Designing a minibinder against a bacterial YgiT-type zinc finger protein

The target is a YgiT-type zinc finger protein from bacteria. Its binding site lies mostly on helices, where a long hydrophobic strip is bordered by charged side chains.

Target sequence: MSREEWLKKSEQILTDVKEWRREHRKATFVEIEAEVHRRMVELEAQLVEDAVQESESRAWGKGSEPRAPECPNCHEPLQPRGEKTRSLQGNGGQTIKIKRTHGTCPKCGQSFFPSG

Starting binder, 70 residues in three helices: SPRIRRMKELFKRTLNIIMAQLRKWNAIVEAGGVSEEEGRRIFDNALDAAYAKAKKEHPEIFDEMERLLE

Predicted starting complex, target first:
């Protein structure tokens, strides 16, 4: 997610909160704060998910820069074997689920997540 | 990961700035003398101003977030 895209999504939250308030004219300030907080936490989850998925793509050399990832011990190219889902906690207690591809070293047989 | 932890911290700082500004403007509305419709307009303007204030006064937060997103 680019800076420009992040800024645009943040500004859209402001527009959405204003529209939400028009539909909830009797909302207390505590309720309004909760709505802003909820929407911002959801944006955080999207940012974290996108950032992790970009790191996964770079780590597997699918972008323009890195070579295929190598075993840290054997320096052999890893073979992609499958995805595993990992859960992270967001600031609002939300569970953020990310998918990572692990690789197996053809020499030593150990498995690694090149993205970390 | 260190990158993800830093992104979450910067986001939390941004959110705290916005919320602090909204609380200040709510206090103005609660001080009295405004209609419900005028209070709504004040709040809507405060929301825009809080975001603009965060960008203008804390560019280091936004600049660091951009670097982490690249």
């Amino acid at each position: 997610m680019s800076r420009e895209e992040w800024l645009k999504k943040s500004e859209q939250i402001l527009t959405d909160v204003k529209e939400w308030r028009r539909e909830h004219r009797k909302a207390t300030f505590v309720e309004i704060e909760a709505e802003v907080h909820r929407r911002m936490v959801e944006l955080e989850a999207q940012l974290v998910e996108d950032a992790v998925q970009e790191s996964e793509s770079r780590a597997w050399g699918k972008g323009s820069e890195p070579r295929a990832p190598e075993c840290p011990n054997c320096h052999e190219p890893l073979q992609p074997r499958g995805e595993k889902t990992r859960s992270l906690q967001g600031n609002g207690g939300q569970t953020i689920k990310i998918k990572r591809t692990h690789g197996t070293c053809p020499k030593c047989g150990q498995s690694f997540f090149p993205s970390g | 990961s260190p990158r993800i932890r830093r992104m979450k911290e910067l986001f939390k700082r941004t959110l705290n700035i916005i919320m602090a500004q909204l609380r200040k403007w709510n206090a103005i509305v609660e001080a009295g003398g405004v209609s419900e419709e005028e209070g709504r307009r004040i709040f809507d303007n405060a929301l825009d101003a809080a975001y603009a204030k965060a960008k203008k006064e804390h560019p280091e937060i936004f600049d660091e977030m951009e670097r982490l997103l690249e």

Every structure and outcome here is a computed prediction, with no experimental measurement behind it. Each round mutates the current lead, initially the starting binder, and its mutations carry forward only if the variant becomes the new lead.

Round 1 changes lysine 8 to histidine in the binder's first helix, and the modelled interaction stays about the same. Lysine lies against target Glu44 and hydrogen-bonds to the backbone of target Gln89. Histidine instead bonds to Glu44 and touches target Asn91, apparently an even exchange of polar contacts.

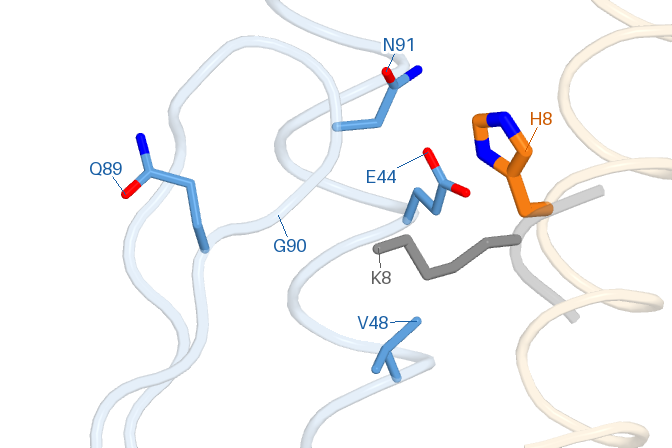
Lysine 8 to histidine near target Glu44, Gln89 and Asn91, with the old side chain gray, the new one orange and target residues blue. Each close-up shows one of several predicted models, with close polar atoms joined by dashes; a bond that most other predictions lack is treated as absent in the text.

Round 2, leucine 69 to isoleucine in the third helix, leaves predicted stability essentially unchanged. Both side chains rest on target Trp6, and isoleucine also reaches target Ser2 and Leu47. Either hydrophobic shape seems adequate here.

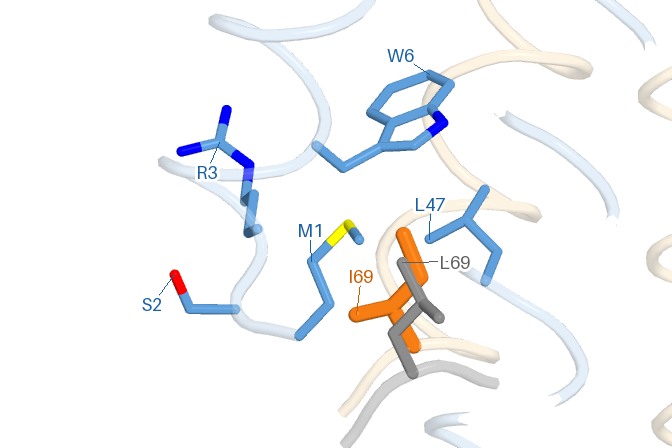
Leucine 69 to isoleucine beside target Ser2, Trp6 and Leu47.

In round 3, asparagine 26 to methionine in the first helix is predicted to destabilize the complex. Asparagine sits against target Phe29. Methionine might seem a natural partner for that ring, but the variant cannot be placed reliably on the target, so contacts offer no explanation.

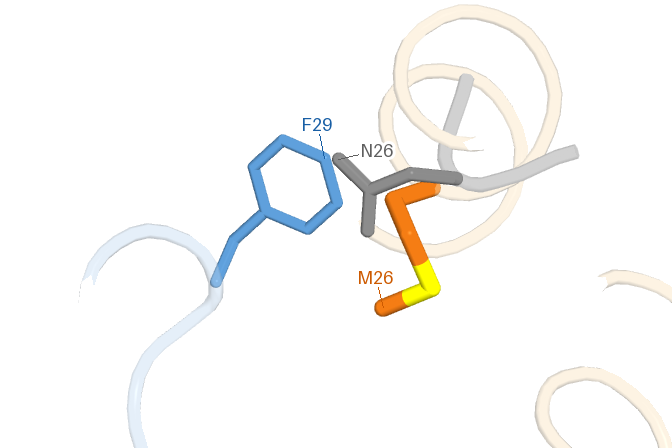
Asparagine 26 to methionine beside target Phe29.

Round 4 takes leucine 47 to phenylalanine in the second helix, and the modelled interaction gets weaker. Leucine fits among target Leu14, Val17 and Lys18. A rigid ring may be too bulky for that space, though the variant's binding arrangement is too uncertain to confirm this.

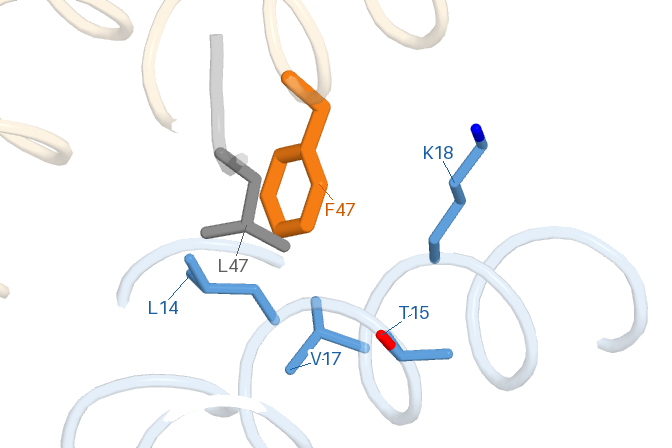
Leucine 47 to phenylalanine near target Leu14, Val17 and Lys18.

In round 5, arginine 40 to aspartate in the second helix is predicted to stabilize the complex. Arginine holds a positive charge close to target Arg21 and Arg25, whereas aspartate forms salt bridges with both and with target Arg22. Turning repulsion into attraction is the likely benefit, although the first helix also gains some packing. This variant becomes the current lead.

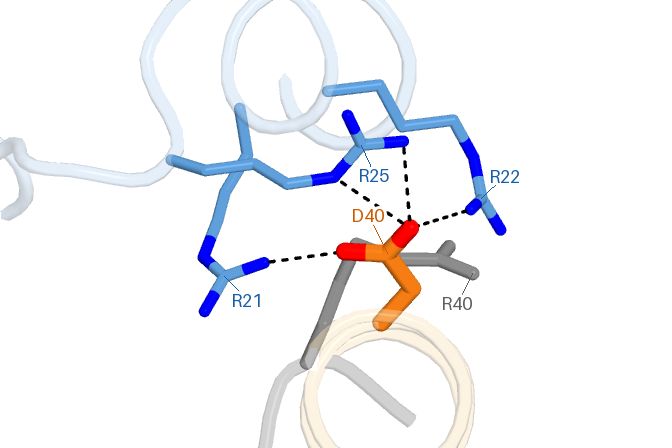
Arginine 40 to aspartate facing target Arg21, Arg22 and Arg25.

Round 6 combines phenylalanine 11 to leucine with threonine 14 to leucine, both in the first helix, and the modelled interaction gets much stronger. Binder Leu11 keeps the ring's contacts with target Met40, Glu44 and Leu47, while trading target Leu43 for Trp6. Position 14 still meets Met40, now with a wholly nonpolar side chain.

Elsewhere, binder Tyr51 gains a hydrogen bond to target Ser10, while binder Asp40 loses its bridge to target Arg22. The leucines may fit the hydrophobic strip better, but neither is tested alone, so the credit belongs to the pair. Both join Asp40 in the current lead.

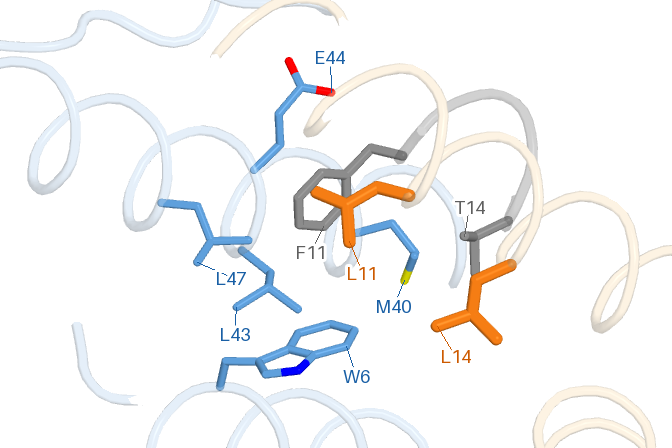
Phenylalanine 11 to leucine and threonine 14 to leucine near target Trp6, Met40 and Leu47.

Round 7 changes leucine 22 to proline in the first helix, which is predicted to destabilize the complex. Proline still touches target Phe29, but other contacts rearrange, and binder Leu14 parts from target Met40. Proline lacks the backbone hydrogen that a helix uses for bonding, so distortion is a plausible cause.

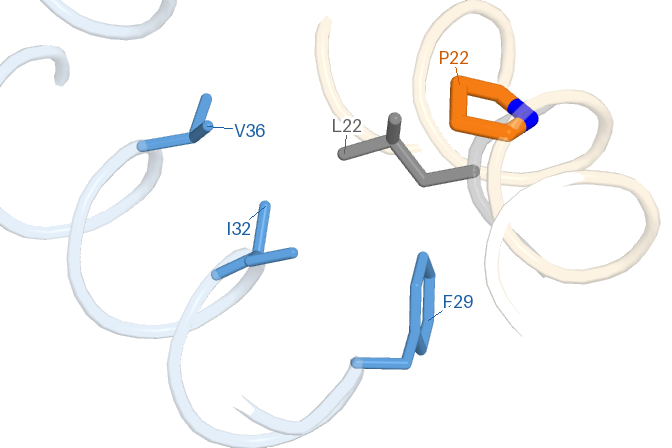
Leucine 22 to proline beside target Phe29, Ile32 and Val36.

With lysine 8 to leucine and leucine 22 to alanine in round 8, the modelled interaction gets much weaker. Binder Leu8 keeps contact with target Glu44 and adds target Leu47, but the short alanine hardly reaches target Phe29. The binder shifts, and its Leu11, Leu14 and Trp25 each lose a packing contact. Reduced coverage of Phe29 may contribute, though the two mutations' effects cannot be separated.

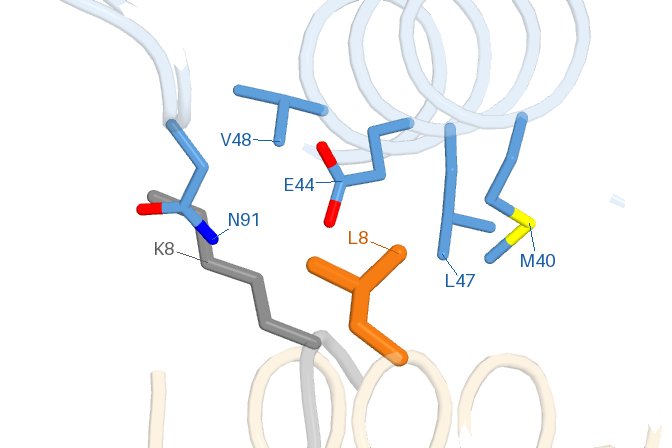
Lysine 8 to leucine near target Glu44 and Leu47.

Round 9 pairs leucine 47 to phenylalanine with methionine 65 to leucine and is predicted to destabilize the complex severely. Phenylalanine touches target Leu14 as well as the Val17 and Lys18 that leucine meets in the lead. In the third helix, binder Leu65 keeps target Trp6 but loses methionine's reach to target Leu47. Round 4 makes the phenylalanine a suspect, while the share due to position 65 is unknown.

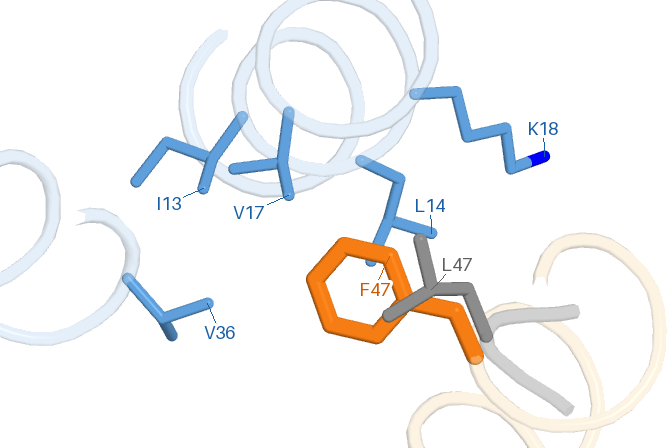
Leucine 47 to phenylalanine among target Leu14, Val17, Lys18 and Val36.

Round 10 changes tryptophan 25 to aspartate and methionine 65 to tryptophan, and the modelled interaction weakens. Binder Trp25, in the first helix, lies across target Arg21 and Ile32, while aspartate finds no lasting partner. Binder Trp65 retains methionine's contacts, but nearby Leu69 loses target Trp6. Lost packing at one site or crowding at the other could be responsible.

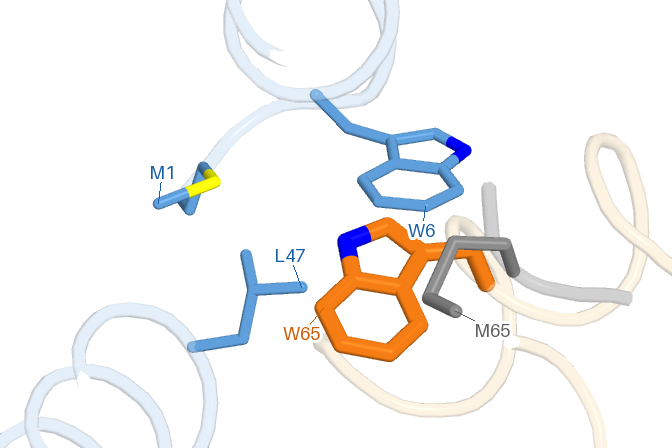
Methionine 65 to tryptophan beside target Met1, Trp6 and Leu47.

Round 11 takes leucine 15 to glutamate in the first helix, and the modelled interaction gets stronger. Glutamate preserves leucine's packing against target His37 and Met40 and adds a hydrogen bond to the histidine. Its carbon stem probably supplies enough nonpolar surface while its tip satisfies a polar neighbor. Glu15 is carried into the current lead.

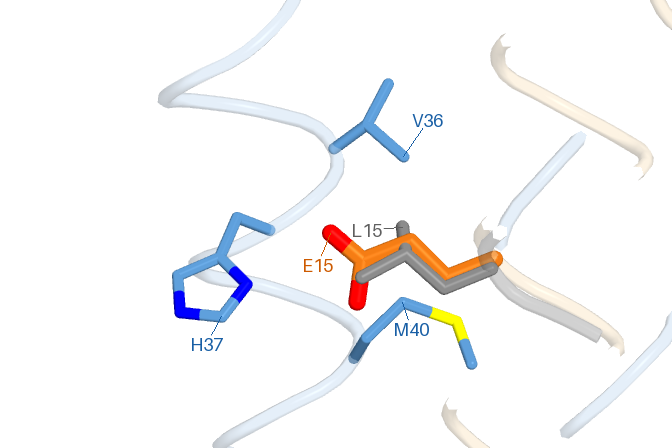
Leucine 15 to glutamate beside target Val36, His37 and Met40.

In round 12, phenylalanine 43 to histidine in the second helix is predicted to destabilize the complex. Phenylalanine spans target Val17, Arg21 and Ile32. Histidine hydrogen-bonds to Arg21 but gives up the other two, suggesting that the new bond does not repay the lost hydrophobic packing.

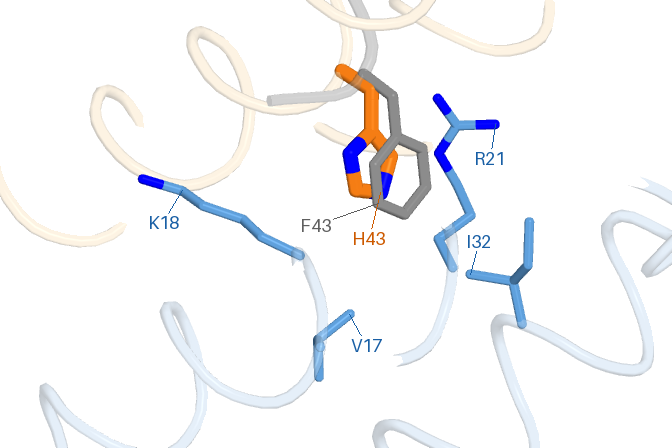
Phenylalanine 43 to histidine among target Val17, Arg21 and Ile32.

Round 13, lysine 8 to glutamate, makes little difference to predicted stability. Glutamate still lies against target Glu44, now as a like charge, and also touches target Asn91. Tolerance of this reversal suggests that charge matters little at position 8, perhaps because water screens it.

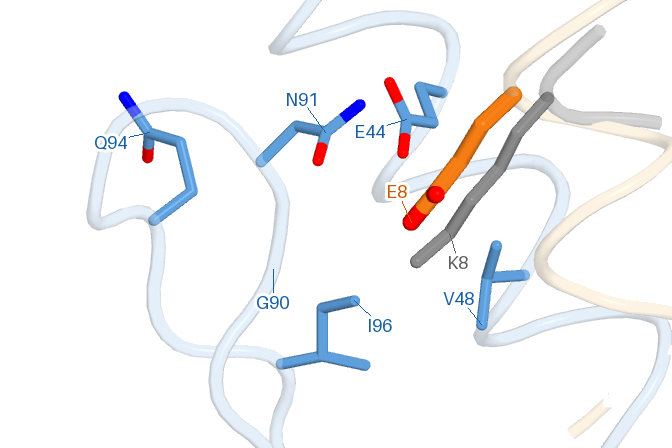
Lysine 8 to glutamate near target Glu44 and Asn91.

Round 14 combines lysine 8 to glutamine with methionine 19 to serine, and the modelled interaction gets weaker. Glutamine stays against target Glu44 and adds a hydrogen bond to it. Further along the first helix, methionine covers target Phe29, Glu33 and Val36, whereas serine only grazes the first two. That lost coverage is the likelier cause, though serine is not tested alone.

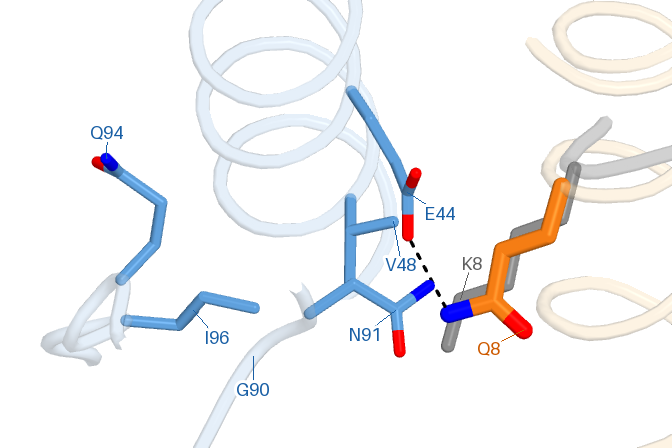
Lysine 8 to glutamine near target Glu44, Val48 and Asn91.

With isoleucine 4 to leucine and lysine 8 to glutamine in round 15, the modelled interaction holds about level. Near the start of the first helix, leucine meets target Val48 as isoleucine does, and glutamine again bonds to target Glu44. Its apparent harmlessness here supports the suspicion that serine causes the loss in round 14.

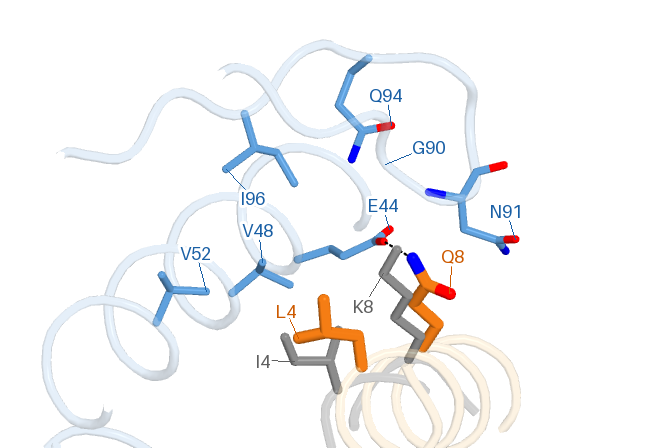
Isoleucine 4 to leucine and lysine 8 to glutamine near target Glu44, Val48 and Asn91.

Round 16 changes tryptophan 25 to tyrosine, with no clear effect on predicted stability. Tryptophan rests on target Arg21, Phe29 and Ile32, and tyrosine exchanges that packing for a hydrogen bond to Arg21. The two aromatic residues seem to offer similar value by different means.

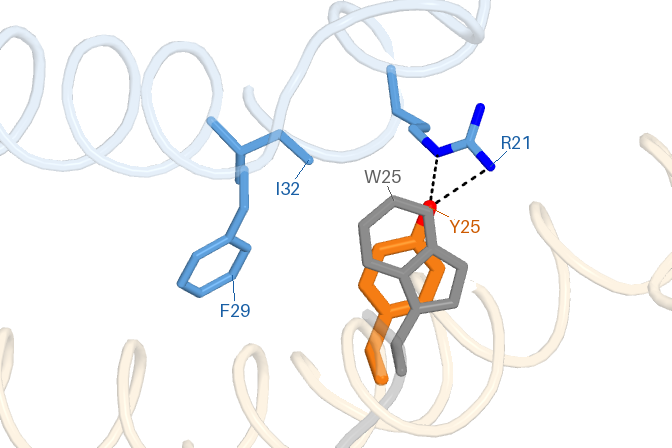
Tryptophan 25 to tyrosine beside target Arg21, Phe29 and Ile32.

In round 17, methionine 19 to isoleucine leaves the modelled interaction much as it is. Isoleucine loses target Phe29 but keeps target Glu33 and Val36. Set beside the serine variant, this suggests that hydrophobic bulk matters more here than methionine's particular reach.

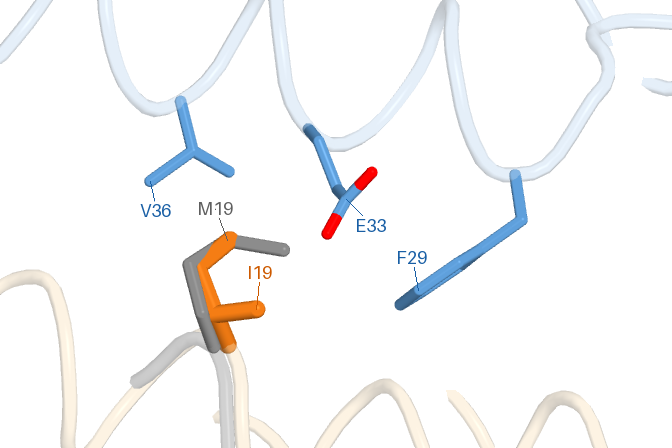
Methionine 19 to isoleucine near target Phe29, Glu33 and Val36.

The best design overall is the lead from round 11, which carries phenylalanine 11 to leucine, threonine 14 to leucine, leucine 15 to glutamate and arginine 40 to aspartate. Its interface is modelled with confidence, and its predicted interaction is much stronger than that of the starting binder.

Final binder sequence: SPRIRRMKELLKRLENIIMAQLRKWNAIVEAGGVSEEEGDRIFDNALDAAYAKAKKEHPEIFDEMERLLE

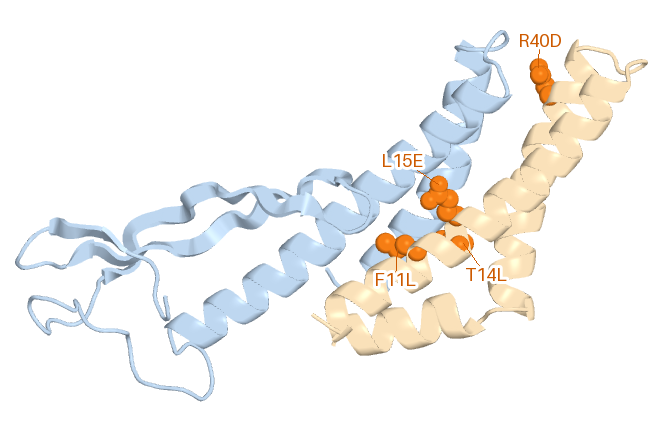
The whole final complex, with the target pale blue, the binder pale orange and side chains that differ from the start shown as orange spheres.

Against this target, the predictions favor well-fitted nonpolar side chains along the hydrophobic strip. On the binder's first helix, that means leucines together at 11 and 14 around target Met40, methionine or isoleucine at 19 over target Val36, and leucine at 22 against target Phe29. On the second, it means phenylalanine at 43 between target Val17 and Ile32, and leucine at 47 beside target Leu14 and Val17. On the third, binder Phe62, Met65 and Leu69 gather around target Trp6, with isoleucine also acceptable at 69.

Among polar positions, the predictions favor aspartate at 40 facing target Arg21 and Arg25, glutamate at 15 bonding to target His37, and asparagine over methionine at 26. Binder Asp44, Asp48 and Tyr51 also make polar contacts, but their importance is untested. There is some freedom at position 8, which accepts several polar residues, and at 25, which takes tryptophan or tyrosine.

The predictions argue against positive charge at 40, proline at 22, histidine at 43 and phenylalanine at 47. They also caution against small side chains at 19, 22 and 25, although that evidence comes from paired mutations. Across these variants, a new polar contact looks most useful when it relieves repulsion or comes without sacrificing the packing already in place.